The target is the toxin component of a Fic family toxin-antitoxin system from Streptomyces.

Target sequence: MDLHIDVPWILQVAEIAGARDPAPDDYGIPVAAVAAHTAEILDQPVYDGPYARAAALIHILGRCRWLERSNMAVAAATGVMYLEASGIPLKPTREDAIALRDLLRDPACTTSNLAALLRSWPTAT

Starting minibinder sequence: QPLSDDDEDFFRFVELLAIGKELEETGAPPKTPRERAALRLFRYFTALARGLRDGDWFEVKLQ

Here is the predicted structure of the unmutated complex.
């Protein structure tokens, strides 16, 4: 899938998922998230497939504070909406959401951990 | 466990989205202002995801 998102889309997600349209402190962070999820080396994607790309978005947006508040909510919303738009409608349980929060707070959190977590979530199929 | 503002915002969003999704899927009418807000949130979330998928303003084919 060739679905790519951009900074304006992330800002609109922040308006939806954030508490009262939180002010951005650092626009460089969503720029980095866009660059990461679309990245290629020698014409090969660094993050291959929608789960890996969603994990790259969540990792950067959720671990690099760039909004005055709601960074984790916006990160999660961005990744879930990316997967929905990619044809993967996730239906996480409350326990799944708790696992995501805990993983994002873990110093050892990686995009691979996040992708594996997202793959474990139920889908609407 | 004490919750930070970021945690509080995260779980509030997750709860509202879940409530809105349940209302949309079952067709149950919202009964409270919170439920009405949750349904509006869910519909906006899904409309934005559809806009992205359909390429109306975000679809960029690169390689």

All structures and binding effects described here come from computation, not from measurement.

Round 1. Swapped into the starting design, D7N and F11S are predicted to impair binding severely. On the binder's first helix, Asp7 forms salt bridges with target Arg101 and Arg105, while Phe11 rests against target Ile98 and Arg101. The variant cannot be placed reliably. Losing either the charge or the ring could be responsible, and the starting design remains the parent, the best design so far.

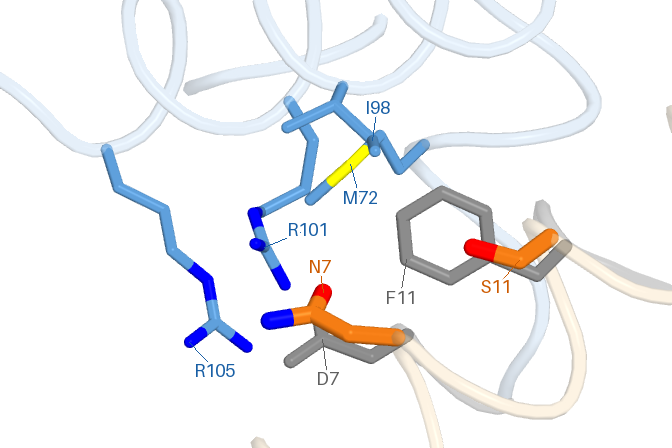
D7N and F11S laid onto the parent's pose near target Ile98, Arg101 and Arg105, with old side chains gray, new ones orange and target residues blue. Only one of the repeated predictions is pictured each time, with dashes for its possible hydrogen bonds; some don't hold up in repeat predictions, and the text doesn't count them.

Round 2. Looking at D5W with V60T, the predicted binding verdict is unfavorable. Asp5, early in the first helix, lies against target Arg69, whereas the loop residue Val60 has no lasting contact. Trading an acid for a bulky ring beside an arginine may be the cost, but there is no dependable pose to confirm it. Neither swap is kept.

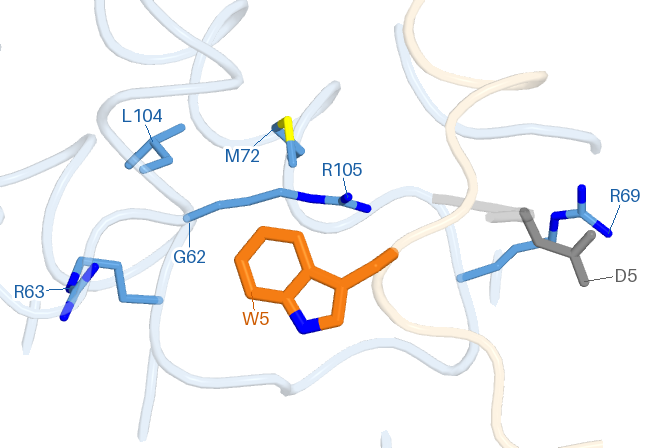
D5W laid onto the parent's pose, near target Arg63, Arg69 and Met72.

Round 3. Predicted binding to the target, given D7E and E15D, rises sharply. Glu7 keeps the salt bridges to target Arg101 and Arg105 and now also packs against Arg105. Farther along the first helix, Glu15 had no steady partner, but the shorter Asp15 pairs with target Arg94, which the binder's Phe11 now touches too. Both swaps preserve charge, so the gain probably reflects better placement of one or both acids. This variant becomes the parent.

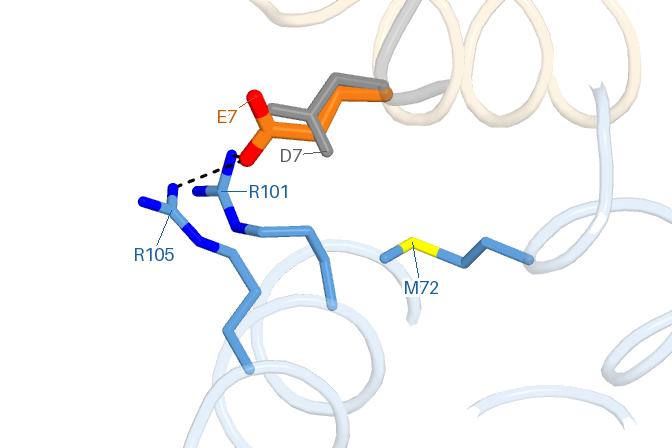
D7E beside target Met72, Arg101 and Arg105.

Round 4. The modelled affinity of the D6L, D9E and L48V variant is lower than the parent's. The binder's Asp6 hydrogen-bonds to the backbone of target Ser70, Asn71 and Met72, which a leucine side chain cannot do. Glu9 retains a hydrogen bond to target Ser70 but loses Asp9's salt bridge to Arg69. On the second helix, Val48 meets target Leu3 instead of the patch around Trp9 and Met81. The binder sits differently, perhaps for want of its polar anchors, and the parent stands.

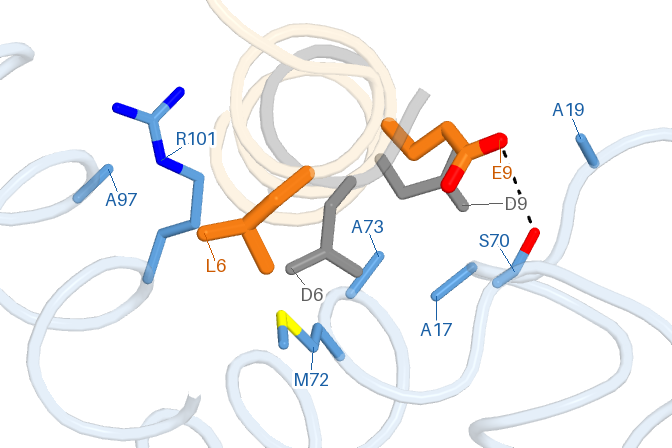
D6L and D9E, with the parent laid onto the new pose, near target Ala19, Ser70, Met72 and Arg101.

Round 5. Introduced into the parent, D5E, E7W and F10D greatly weaken computed binding. No trustworthy pose emerges. In the parent, Phe10 nestles among target Met72, Ala76, Ala97, Leu100 and Arg101, a largely nonpolar pocket likely to reject an acid. Trp7 also cannot reproduce Glu7's salt bridges, so the blame cannot be assigned to one swap, and all are dropped.

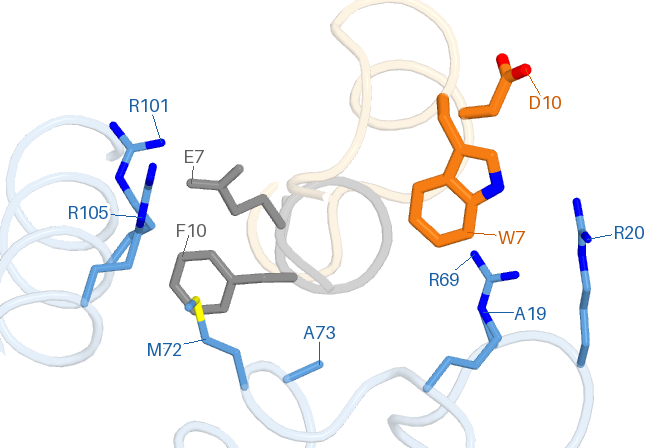
F10D and E7W laid onto the parent's pose, near target Met72, Ala73, Arg101 and Arg105.

Round 6. For F11Y, the predicted verdict is strongly unfavorable. Phe11 packs against target Arg94, Ala97, Ile98 and Arg101. Tyr11 keeps Arg94 and Ile98, loses Ala97 and exchanges packing on Arg101 for a hydrogen bond. This single swap suggests that close nonpolar fit is worth more here than an added polar contact. Phe11 stays.

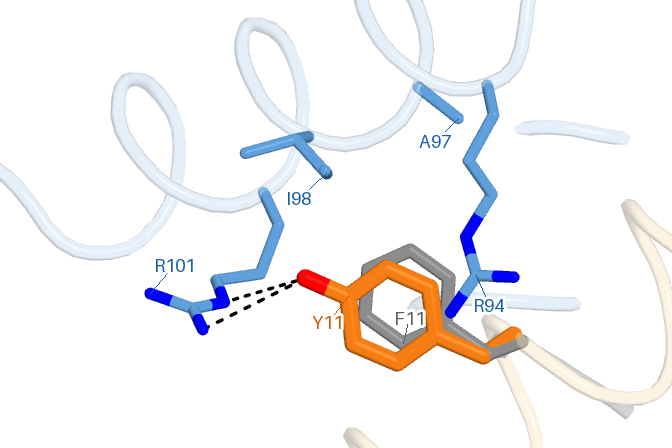
F11Y among target Arg94, Ala97, Ile98 and Arg101.

Round 7. Expected binding, given D6N, F13Y and L48P, drops steeply. The variant has no convincing pose, and each swap is suspect. Asn6 removes the charge from a group that binds the target's backbone, Tyr13 adds a hydroxyl where Phe13 meets target Ala17, Ala73 and Ala77, and Pro48 may distort the second helix. The parent is unchanged.

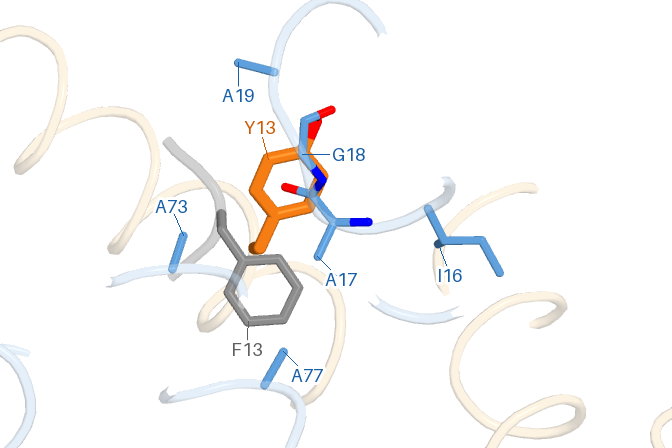
F13Y near target Ala17, Ala73 and Ala77.

Round 8. Compared with the parent, the L48D variant has lower predicted affinity. Leu48 covers target Trp9, Gln12, Val13, Ile16 and Met81, whereas Asp48 holds no steady contact. The binder shifts, and its Leu52 lets go of target Leu3 and Ile5. A charge is probably costly to bury against this mostly hydrophobic patch, and the swap is discarded.

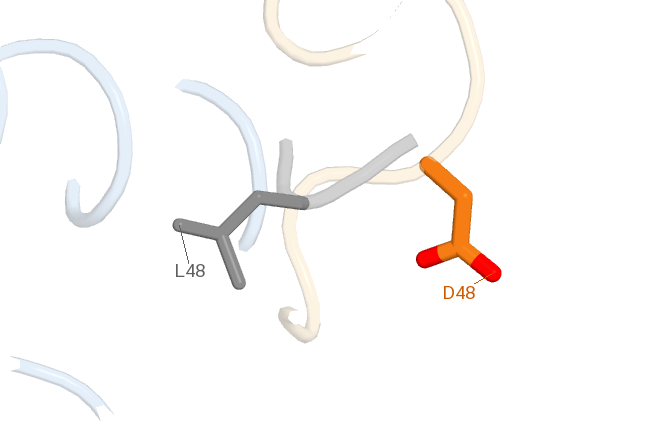
L48D, with the parent laid onto the new pose and no target residue close enough to draw.

Round 9. Swapped into the parent, Y44V does not appreciably alter modelled binding. Both side chains reach target Ile16 from the second helix, although the binder's Phe13 loses touch with target Ala73. The aromatic ring at position 44 seems dispensable, but valine brings no advantage and is not adopted.

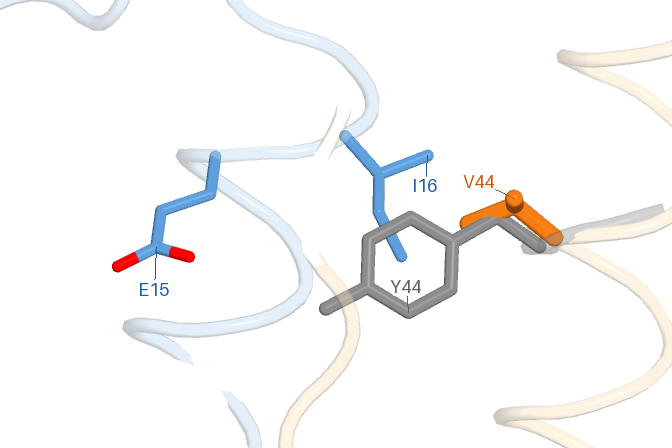
Y44V beside target Glu15 and Ile16.

Round 10. Looking at D5Q, K21R and L52M, the computed verdict is favorable. Lys21 only grazed target Lys91, while Arg21 packs against it, forms a salt bridge with Glu84 and hydrogen-bonds to the backbone of Leu90. The binder's Glu25 also gains a salt bridge to target Lys91. Gln5 settles against target Arg69, and Met52, on the second helix, trades target Leu3 for Met81. The new polar network is an appealing explanation, though no variant isolates it. All three swaps carry forward.

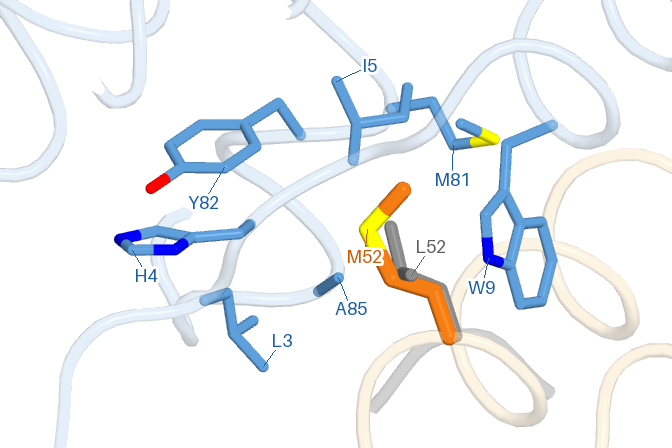
L52M among target Leu3, Ile5, Trp9, Met81 and Ala85.

Round 11. With D9E, L17P and L48A, predicted binding falls a long way. No reliable pose is found. Leu17 has no steady target contact, but proline there could disrupt the first helix. Glu9 lengthens an acid fitted to target Arg69 and Ser70, and Ala48 removes most of a packed side chain. None is retained.

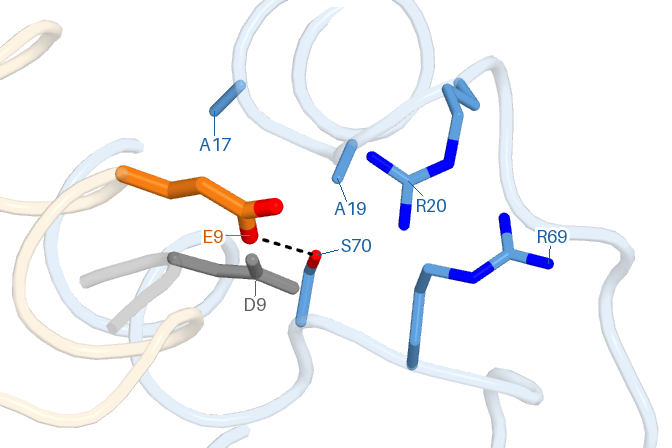
D9E near target Ala19, Arg69 and Ser70.

Round 12. The E7Y, D9V and R53M variant's expected affinity is far below the parent's. Tyr7 touches target Ala97 instead of pairing with Arg101 and Arg105. Val9 lies against target Ala17, Gly18 and Ala19, without Asp9's bonds to Arg69 and Ser70, and position 53 moves from target Ala85 to Met1. The pose shifts, and the binder's Asp6 loses backbone hydrogen bonds as well. The acids plausibly hold this helix in register, and the parent keeps them.

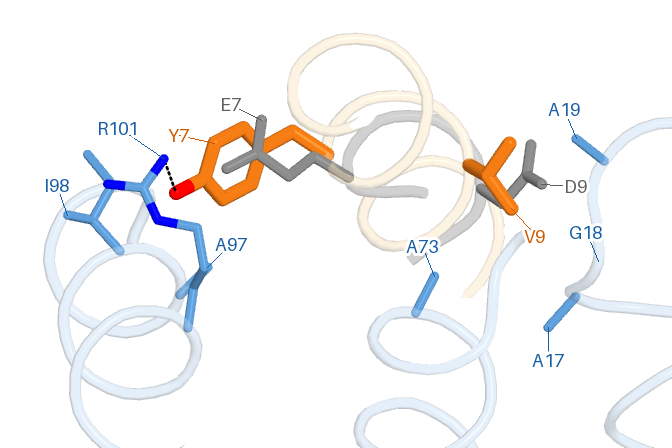
D9V and E7Y, with the parent laid onto the new pose, near target Ala17, Gly18, Ala19 and Ala97.

Round 13. Placed in the parent, F10D, R21W and E25Y are predicted to damage binding heavily. The variant finds no settled pose. An acid again replaces the pocket-filling Phe10, while the other swaps remove the charges that pair with target Glu84 and Lys91. Both designs carrying F10D fare very poorly, but neither tests it alone. The parent stands.

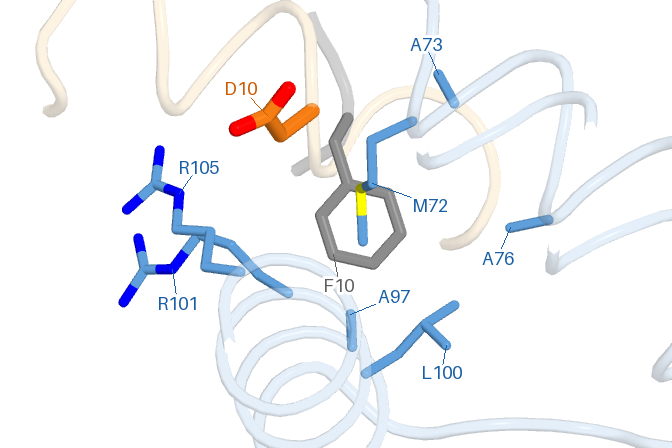
F10D among target Met72, Ala73, Ala76, Ala97, Leu100 and Arg101.

Round 14. For Q5H, D15P and A49K, the modelled verdict is strongly unfavorable. With no credible pose, only the parent's contacts offer clues. Pro15 forfeits the salt bridge to target Arg94 and may bend the first helix. Lys49 could in principle pair with target Glu84, but may not fit where alanine sits, and His5 changes the residue facing target Arg69. These swaps are set aside.

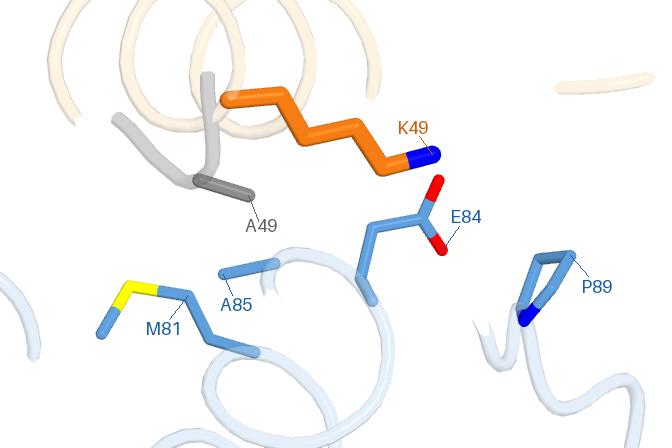
A49K laid onto the parent's pose, near target Met81, Glu84 and Ala85.

Round 15. Computed binding, given L41F, stays about level. On the second helix, Leu41 touches target Ile16, while Phe41 touches Ala17. The binder's Phe13 in turn gives up target Ala17 and picks up Ala76. The larger ring appears to redistribute packing without improving it, so Leu41 remains.

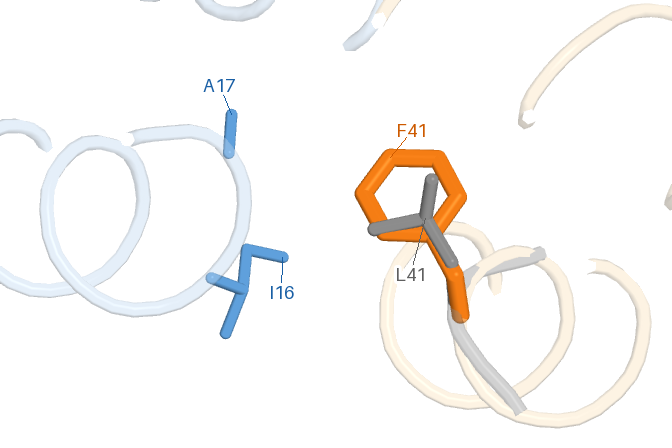
L41F beside target Ile16 and Ala17.

Round 16. The Y44N variant's predicted affinity is higher than the parent's. Asn44 still rests on target Ile16, and Leu62 in the binder's tail now joins it there. Removing the ring may make room for the tail, but size cannot be the whole story, since valine was neutral in an earlier parent. The contacts do not show why asparagine differs. Y44N is carried forward.

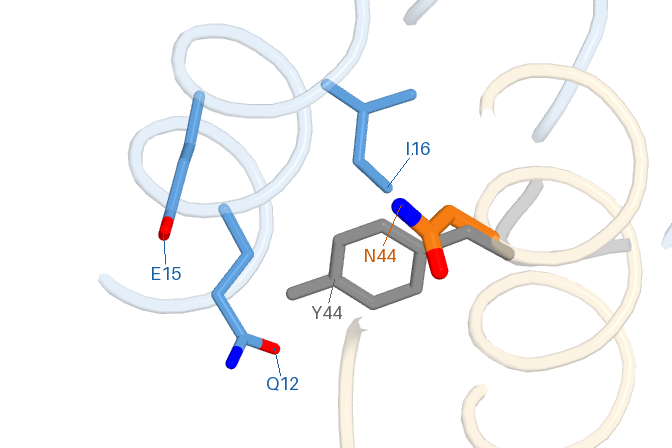
Y44N near target Gln12, Glu15 and Ile16.

Round 17. Swapped into the parent, D9H, F10I and A49F sharply impair expected binding. The binder cannot be positioned with any certainty. His9 lacks the negative charge that pairs with target Arg69, Ile10 may fill the Phe10 pocket poorly despite being hydrophobic, and Phe49 may crowd target Glu84. Their effects cannot be separated, and none is kept.

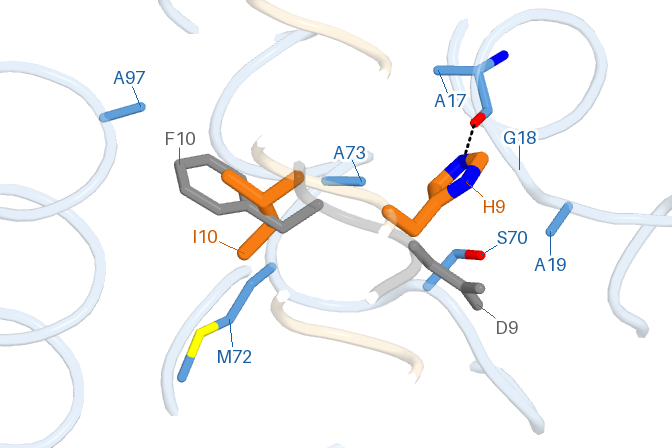
F10I and D9H near target Ala19, Ser70, Met72, Ala73 and Ala97.

Round 18. Looking at L48S, M52L and F58R, the predicted verdict is favorable. Ser48 replaces leucine's packing with hydrogen bonds to target Trp9 and Gln12, and the restored Leu52 regains target Leu3 while releasing Met81. In the tail, Phe58 had no steady contact, but Arg58 forms a salt bridge with the target's Asp6, and Leu62 gains target Gln12 and Glu15. Position 48 can evidently take a small, neutral polar residue in this company, although the credit belongs to the set. All three swaps are kept.

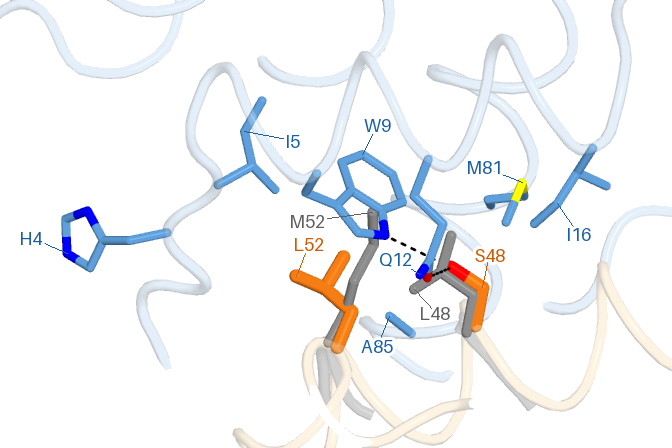
M52L and L48S near target Ile5, Trp9, Gln12, Met81 and Ala85.

The round 18 design is the best overall and is predicted to bind far better than the start, with a confidently modelled interface. It carries D5Q, D7E, E15D, K21R, Y44N, L48S and F58R.

Final sequence: QPLSQDEEDFFRFVDLLAIGRELEETGAPPKTPRERAALRLFRNFTASARGLRDGDWREVKLQ

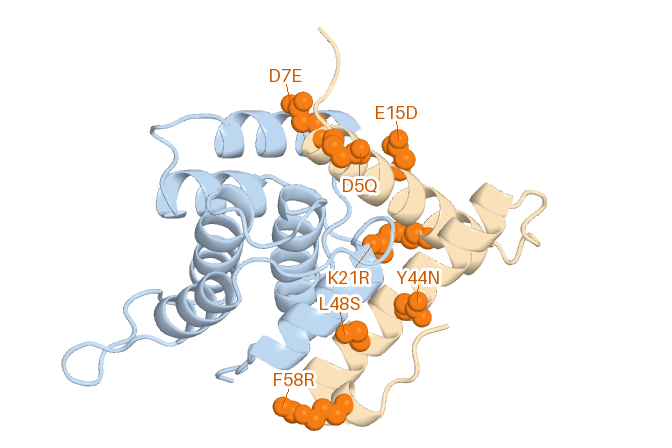
The whole final complex, with the target pale blue, the binder pale orange and side chains that differ from the start as orange spheres.

The predictions favor a first helix that sets acids around an aromatic core. The binder's Asp6 binds the target backbone from Ser70 to Met72, Glu7 pairs with target Arg101 and Arg105, Asp9 with target Arg69 and Ser70, and Asp15 with target Arg94. Between them, Phe10, Phe11 and Phe13 cover an alanine-rich target surface, and the case for phenylalanine is most direct at position 11, where even tyrosine is costly. Arg21 and Glu25 extend the interface to target Lys91, though Arg21's salt bridge to Glu84 is absent from the final model.

On the second helix and tail, the models favor Asn44 against target Ile16, nonpolar Phe45, Ala49 and Leu52 around target Met81 and Ala85, and Arg58 near the target's Asp6. Position 48 works as leucine or, alongside Leu52 and Arg58, as serine, but aspartate lowers predicted binding. On the less direct evidence of combined swaps, the predictions also argue against stripping the first helix of its acids, replacing Phe10, enlarging Ala49 or putting proline in either helix.